Client: The target is a DUF3310 domain-containing protein: MTSSPDYKYNEGALIKELQSYIDSTYGEHYSQNKYQATEFIIDGGHGEGFCIGNILKYAQRYGKKDGYNRKDLLKVLHYAIIALHVHDLREYEKEQFDLFCS

My starting minibinder is: MTIAEAIRELIELFESGELSVDKVGELIVELVRDNGGKVDEFLYELLQIMSDAQDDLSPESSREMARRVMELVDRAQ

Predicted complex (target, then binder):
Amino acid sequence: MTSSPDYKYNEGALIKELQSYIDSTYGEHYSQNKYQATEFIIDGGHGEGFCIGNILKYAQRYGKKDGYNRKDLLKVLHYAIIALHVHDLREYEKEQFDLFCS
Amino acid sequence: MTIAEAIRELIELFESGELSVDKVGELIVELVRDNGGKVDEFLYELLQIMSDAQDDLSPESSREMARRVMELVDRAQ
Repeated sequence: MTSSPDYKYNEGALIKELQSYIDSTYGEHYSQNKYQATEFIIDGGHGEGFCIGNILKYAQRYGKKDGYNRKDLLKVLHYAIIALHVHDLREYEKEQFDLFCS
Repeated sequence: MTIAEAIRELIELFESGELSVDKVGELIVELVRDNGGKVDEFLYELLQIMSDAQDDLSPESSREMARRVMELVDRAQ
């Protein structure tokens, strides 16, 4: 049985914090509208630009608006996770298209 | 009426106090869904503005949302 790595930067706890942050956004009424809008944006082919644009927005805000706000970094990480999802969707669609054409 | 005309009306109702920011967001999503879920350049910009406002729910952010949406609608017409 392998143990967890000896994390040097508290990665295990920070990943758990990130998951708790993301989970907390799903129960609110206005967040449901935001996520439905995000799905429309992704389905419309704008997903990469939307996610990368928001990563840049919140990275640029960190240390400027309201100082060094932890929530800006959590938003960067959240949009990066969504960007991974968008990336995986593109790869899946490319794989299905290649299978159809073969 | 056009989608841009419908959006202008929603913002006017928001500015008059008849709609909340949450209700505007809900109605925009419903309008996109009723249009078959198609997101052209205008709707993409609109959804980006709404996303910015929903990330920072303050009176100042809501007024900025209204200003940006009206500028977008004016350009589309």

Consultant: The structures and binding outcomes here are all computer predictions, not measurements.

Client: Binder Leu57, in a loop, rests against target Tyr30. Does L57P make a better binder?

Consultant: Yes, it is predicted to. Pro57 keeps the Tyr30 contact, while binder Asp55 gains a backbone hydrogen bond to target Lys75 and binder Asp56 loses its salt bridge to target Lys65. Proline may stiffen the loop in a useful shape. This becomes the template, the best design so far, on which the next swap is made.

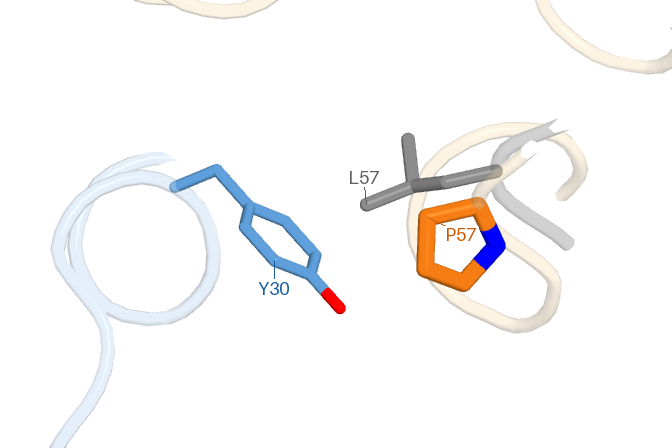
L57P beside target Tyr30, with the old side chain gray, the new one orange and target residues blue. Dashes in these pictures mark polar contacts in a single prediction; some don't hold up in repeat predictions, and the text doesn't count them.

Client: What is expected of Y44F+D56H? Binder Tyr44, in helix 3, lies against target Ile41, His46 and Phe50 and hydrogen-bonds to the Phe50 backbone. Asp56 now pairs with target Arg61.

Consultant: Binding is likely much impaired. Phe44 keeps the packing but has no hydroxyl for the hydrogen bond. His56 touches target Tyr58 and hydrogen-bonds to Arg61, without the salt bridge. Either loss could matter.

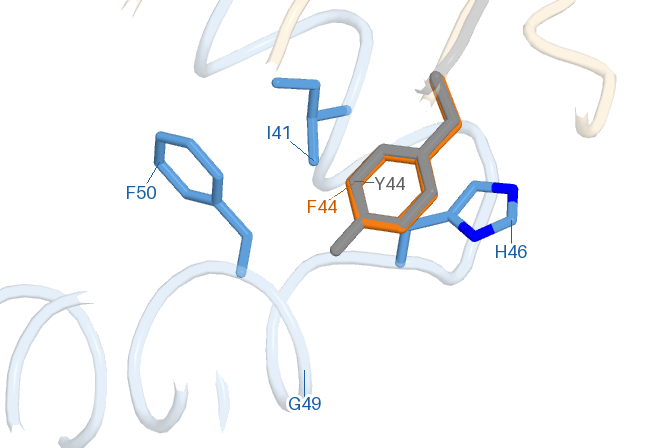
Y44F with target Ile41, His46, Gly49 and Phe50.

Client: Binder loop residue Val39 touches target Phe40 and His46, with a backbone hydrogen bond to the latter. Binder Gln54 touches target Tyr30 and Lys34. Does V39D+Q54D tighten or loosen binding?

Consultant: It loosens it greatly in the model. Asp39 has no stable contact, Asp54 retains only Lys34, and binder Tyr44 loses Phe50. A charge probably suits the aromatic patch around Phe40 poorly, though either swap may contribute.

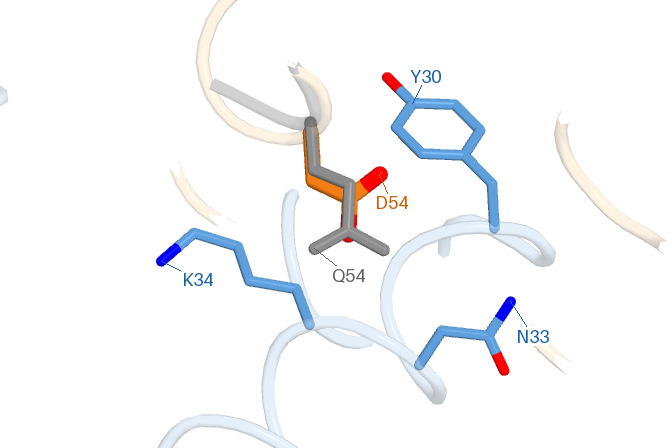
Q54D with target Tyr30, Asn33 and Lys34.

Client: Does V39T alone, at that same Phe40 and His46 contact, hold the target more firmly than the template?

Consultant: No, less firmly, by prediction. Thr39 keeps Phe40 but loses His46, and Tyr44 again loses Phe50. Threonine is shaped much like valine, so the position seems to need nonpolar character as well as fit.

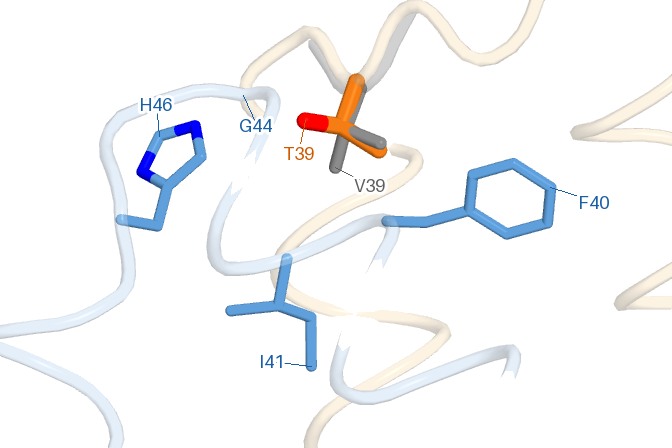
V39T with target Phe40, Ile41, Gly44 and His46.

Client: Is binding preserved in Y44L+D55S? Besides Tyr44, this replaces binder Asp55, which forms a salt bridge with target Lys34 and hydrogen bonds with Tyr58, Tyr79 and Lys75.

Consultant: No, predicted binding falls sharply, and the model cannot place the binder reliably. Leucine lacks tyrosine's ring and hydroxyl, and serine lacks aspartate's charge, so two anchors may be failing together.

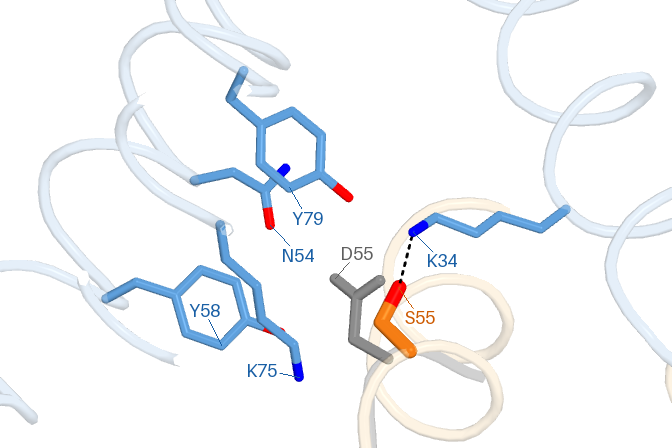
D55S with target Lys34, Asn54, Tyr58, Lys75 and Tyr79.

Client: I'm considering ordering A6K+V29L. Binder Ala6, in helix 1, has no lasting target contact, and Val29, in helix 2, touches target Gln36 and Phe40. Better or worse?

Consultant: Better; predicted binding improves. Leu29 reaches target Asn33 and Ala37 as well, and binder Leu47 and Gln54 pick up Ala37 and Asn33, respectively. Lys6 stays off the interface, so leucine filling more space is the likelier cause, although it isn't isolated. Both swaps enter the template.

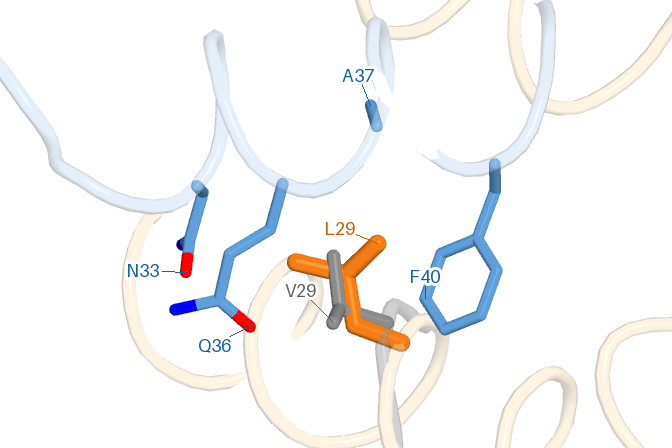
V29L with target Asn33, Gln36, Ala37 and Phe40.

Client: Binder Val32 sits against target Phe40, and Tyr44 still holds Ile41, His46 and Phe50. Is V32L+Y44I an improvement?

Consultant: No, it is predicted to be far worse. Leu32 keeps Phe40, but Ile44 loses Phe50 entirely, and binder Val39 lets go of His46. Isoleucine probably cannot span the site as tyrosine does, though Leu32 may share the blame.

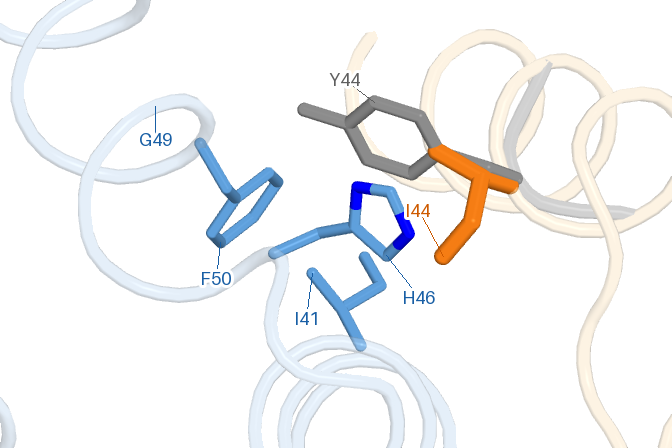
Y44I with target Ile41, His46, Gly49 and Phe50.

Client: Give me the outlook for L29M+L47F. Binder Leu29 covers target Asn33, Gln36, Ala37 and Phe40, while Leu47, in helix 3, meets Ala37 and Ile41.

Consultant: Binding is likely far weaker than the template's. Met29 keeps the same partners and Phe47 adds Phe40, yet binder Asp22 loses its backbone hydrogen bond to target Asn33, and binder Ser51 loses Lys34 and Phe50. Extra bulk may push the neighbouring contacts apart.

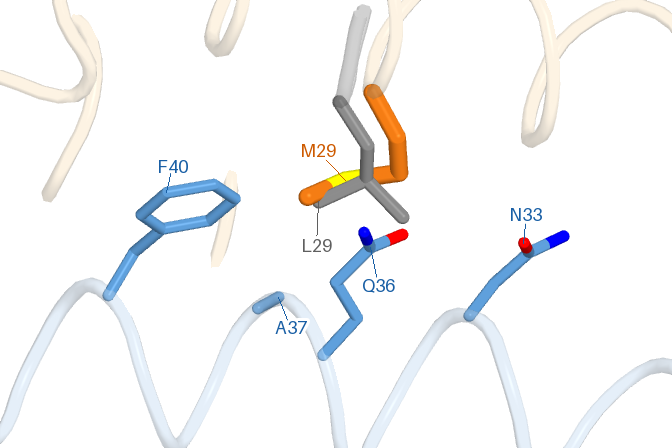
L29M with target Asn33, Gln36, Ala37 and Phe40.

Client: Binder Gln48 only grazes target Phe50. Is binding tighter or looser with Q48F?

Consultant: Looser, by the look of the prediction. Phe48 does settle against Phe50, and a few contacts appear elsewhere, but binder Ser51 loses its hydrogen bond to Lys34. The ring may disturb the adjacent helix turn; the contacts don't fully explain the drop.

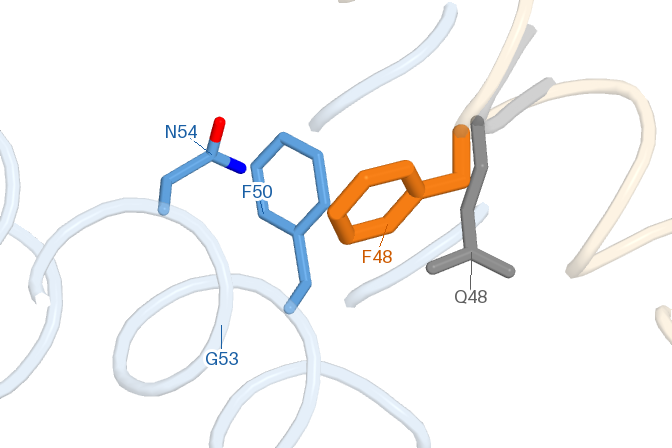
Q48F with target Phe50, Gly53 and Asn54.

Client: I'm curious whether E26G+S51V grips more firmly. Binder Glu26 just brushes target Asn33, while Ser51 hydrogen-bonds to target Lys34 and touches Phe50.

Consultant: Yes, more firmly, according to the model. Gly26 remains marginal. Val51 gives up the hydrogen bond and packs against both Lys34 and Phe50. A small nonpolar group plausibly fits better between lysine's carbon chain and the aromatic ring. This is the new template.

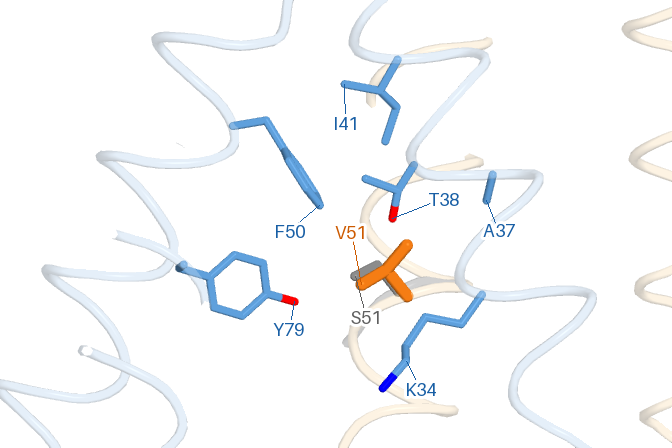
S51V with target Lys34, Ala37, Thr38, Ile41, Phe50 and Tyr79.

Client: Does binding survive I7A+G26E? Binder Ile7 makes no regular target contact, and Gly26 skims Asn33.

Consultant: Yes, it is predicted to be essentially preserved. Ala7 stays clear of the target and Glu26 also skims Asn33. Binder Met50 and Gln54 gain contacts while Asp56 loses a salt bridge to Lys75, with no evident net effect. The template stays.

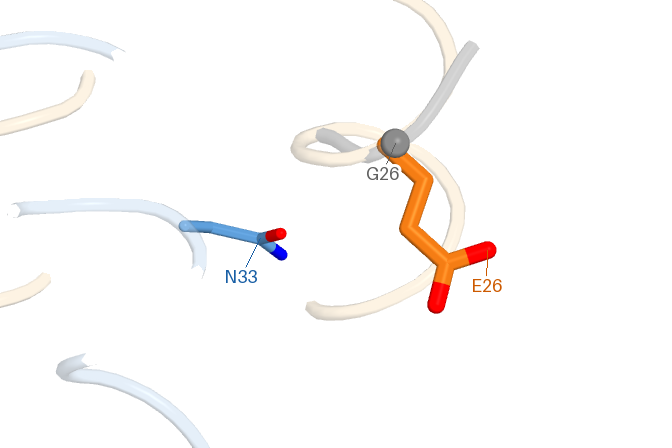
G26E beside target Asn33.

Client: Would A4P be a better or worse order? Binder Ala4 lies in helix 1, off the interface.

Consultant: Neither; predicted binding is about the same. Pro4 doesn't engage the target either, and proline is often tolerated near the start of a helix.

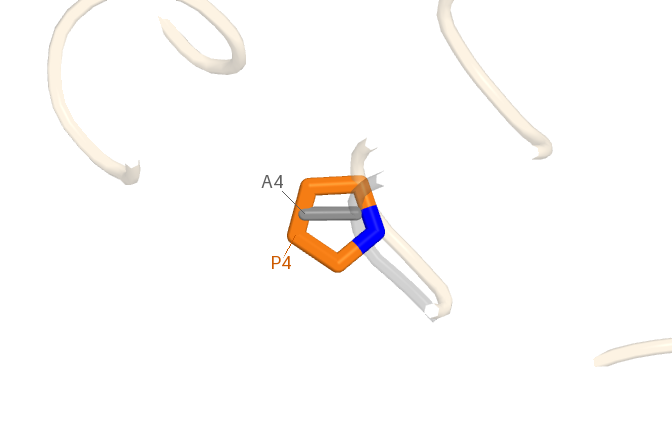
A4P, with no target residue near enough to draw.

Client: Does G26E by itself, replacing the glycine at the edge of target Asn33, improve the binder?

Consultant: No, the prediction is no different. Glu26 only glances off target His29 and Asn33. Since restoring glutamate costs nothing apparent, the earlier gain from E26G+S51V points to Val51.

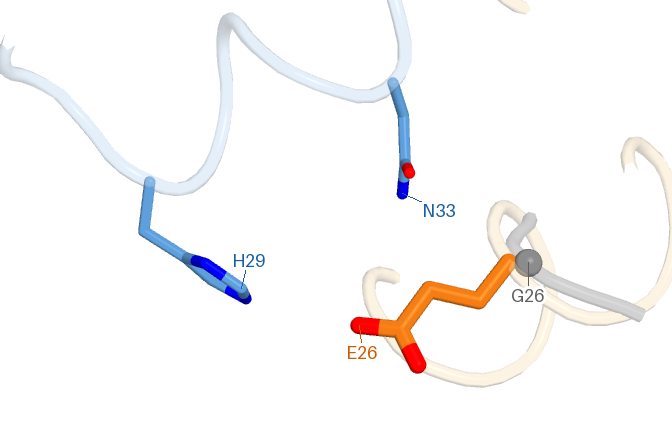
G26E with target His29 and Asn33.

Client: What is the forecast for G26E+E30Q? Gly26 is peripheral, and binder Glu30 has no persistent target partner.

Consultant: Binding is likely comparable to the template's. Glu26 brushes Asn33 and Gln30 finds no partner, so charge on this edge of helix 2 seems unimportant.

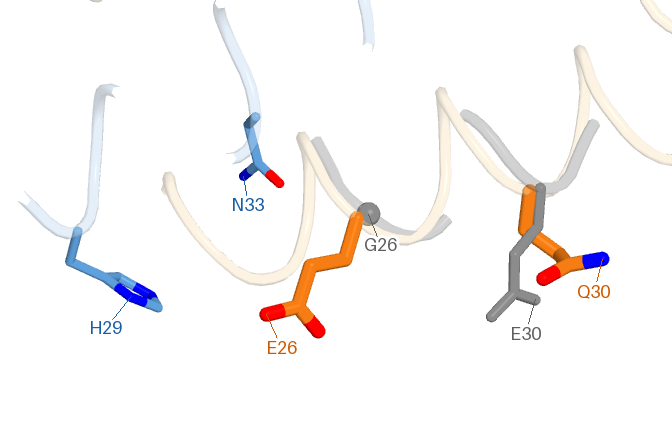
G26E+E30Q with target His29 and Asn33.

Client: Binder Arg33, in helix 2, hydrogen-bonds to target Gln36. Does R33P tighten or loosen things?

Consultant: Seemingly neither, in the model. Pro33 loses that bond and only grazes Phe40, suggesting the bond is dispensable. Proline can disrupt a helix, and the contacts don't show why it is tolerated here.

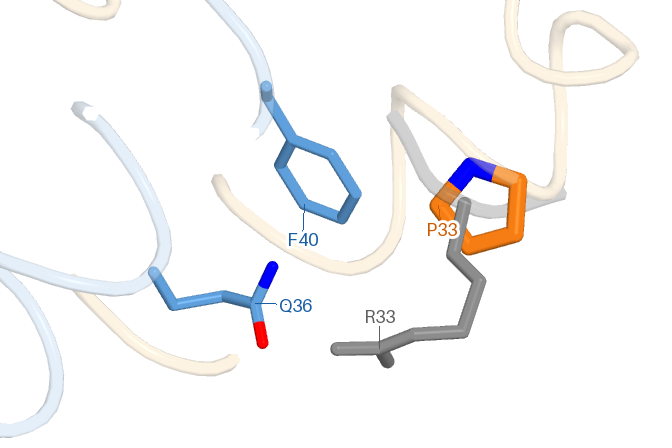
R33P with target Gln36 and Phe40.

Client: And is the target held more firmly with R33H+V51G? Arg33 bonds to Gln36, and Val51 lies against Lys34 and Phe50.

Consultant: No, far less firmly, the prediction says. The binder shifts position, His33 meets target Tyr35 and Phe40, and Gly51 hardly reaches Ala37. Binder Leu29 loses Asn33 and Val39 loses Phe40. Given that Arg33 could be replaced before, removing the valine side chain is the main suspect, though histidine may help draw the binder out of place.

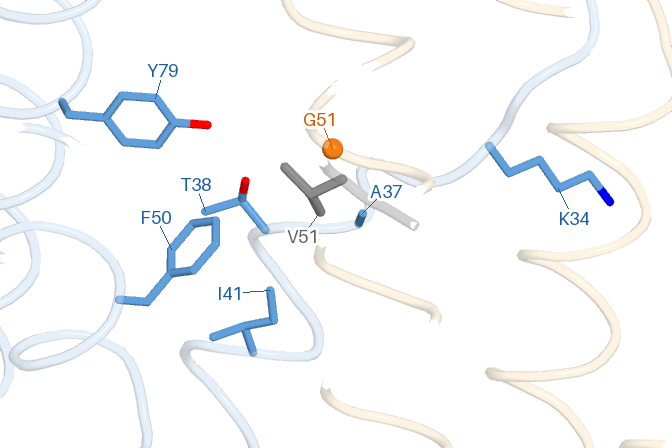
V51G with target Lys34, Ala37, Thr38, Ile41, Phe50 and Tyr79.

Client: Binder Gln54 touches target Asn33 and Lys34 and hydrogen-bonds to the Lys34 backbone. Is binding preserved with Q54T?

Consultant: Yes, essentially, as modelled. Thr54 rests against Tyr30 and Lys34 without the hydrogen bond, so that bond looks optional, or the new packing makes up for it.

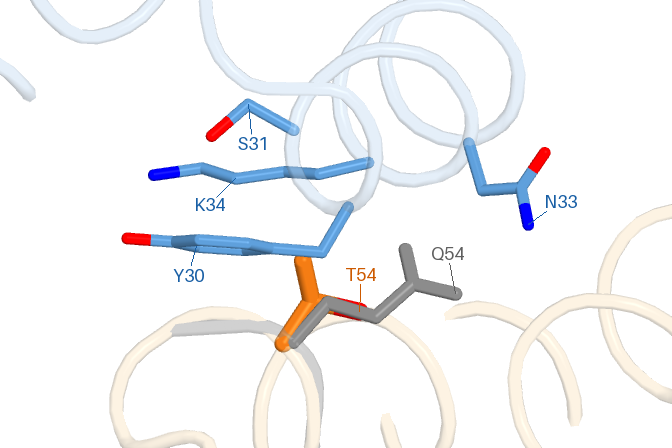
Q54T with target Tyr30, Ser31, Asn33 and Lys34.

Client: Before I order L47Y+D55N, does it bind better or worse? Binder Leu47 meets target Ala37 and Ile41, and Asp55 ties together Lys34, Tyr58, Lys75 and Tyr79.

Consultant: Much worse by prediction, with no trustworthy bound arrangement. Tyrosine may be too large for the leucine's space, and asparagine cannot form the salt bridge to Lys34. Their effects can't be separated.

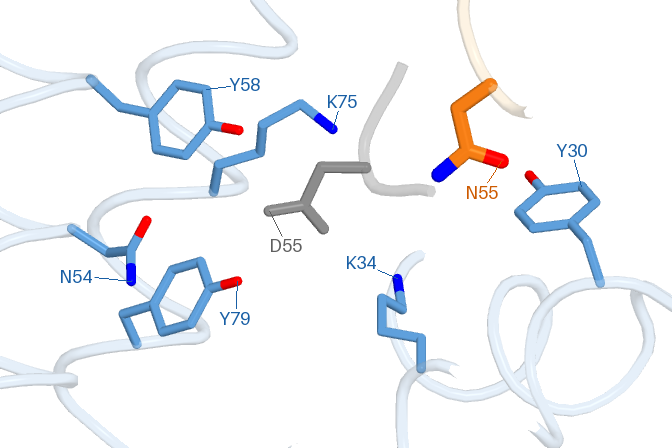
D55N laid onto the template's pose, with target Tyr30, Lys34, Asn54, Tyr58, Lys75 and Tyr79.

Client: Which candidate is best overall?

Consultant: The template carrying A6K+E26G+V29L+S51V+L57P. It is predicted to bind far better than the starting design, with a confidently modelled interface.

Its sequence is: MTIAEKIRELIELFESGELSVDKVGGLILELVRDNGGKVDEFLYELLQIMVDAQDDPSPESSREMARRVMELVDRAQ

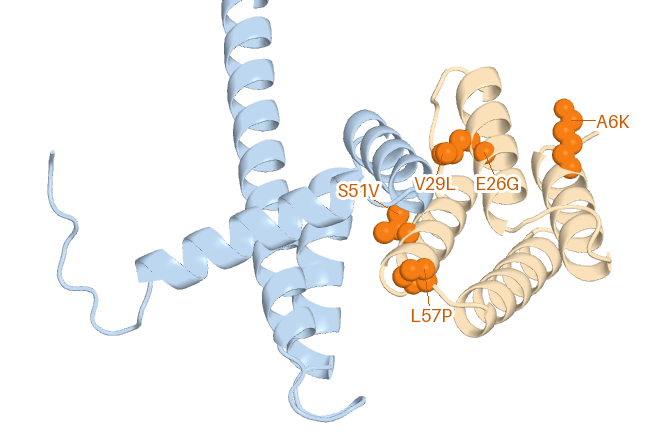
The final complex, with the target pale blue, the binder pale orange and the side chains changed from the start as orange spheres.

Client: What does this target want from a binder?

Consultant: The predictions favor nonpolar side chains of moderate size along the target's Ala37, Phe40, Ile41 and Phe50 surface. On the binder, that means leucine at 29 and 47 and valine at 32, 39 and 51, with proline at 57 against target Tyr30.

They also favor keeping two polar anchors. Binder Tyr44 combines ring packing with a hydrogen bond to the target's Phe50 backbone, and binder Asp55 brings a negative charge to target Lys34 and hydrogen bonds to Tyr58 and Tyr79. Every candidate replacing either is predicted to bind far worse, although each carries another swap too. Binder Asp52 and Asp56 add salt bridges to target Lys57, Arg61 and Lys75.

Binder positions 4, 7, 26, 30, 33 and 54 accept some change without predicted gain. The predictions argue against polar residues at 39 and phenylalanine at 48 and, less certainly, against aromatic bulk at 47 or glycine at 51.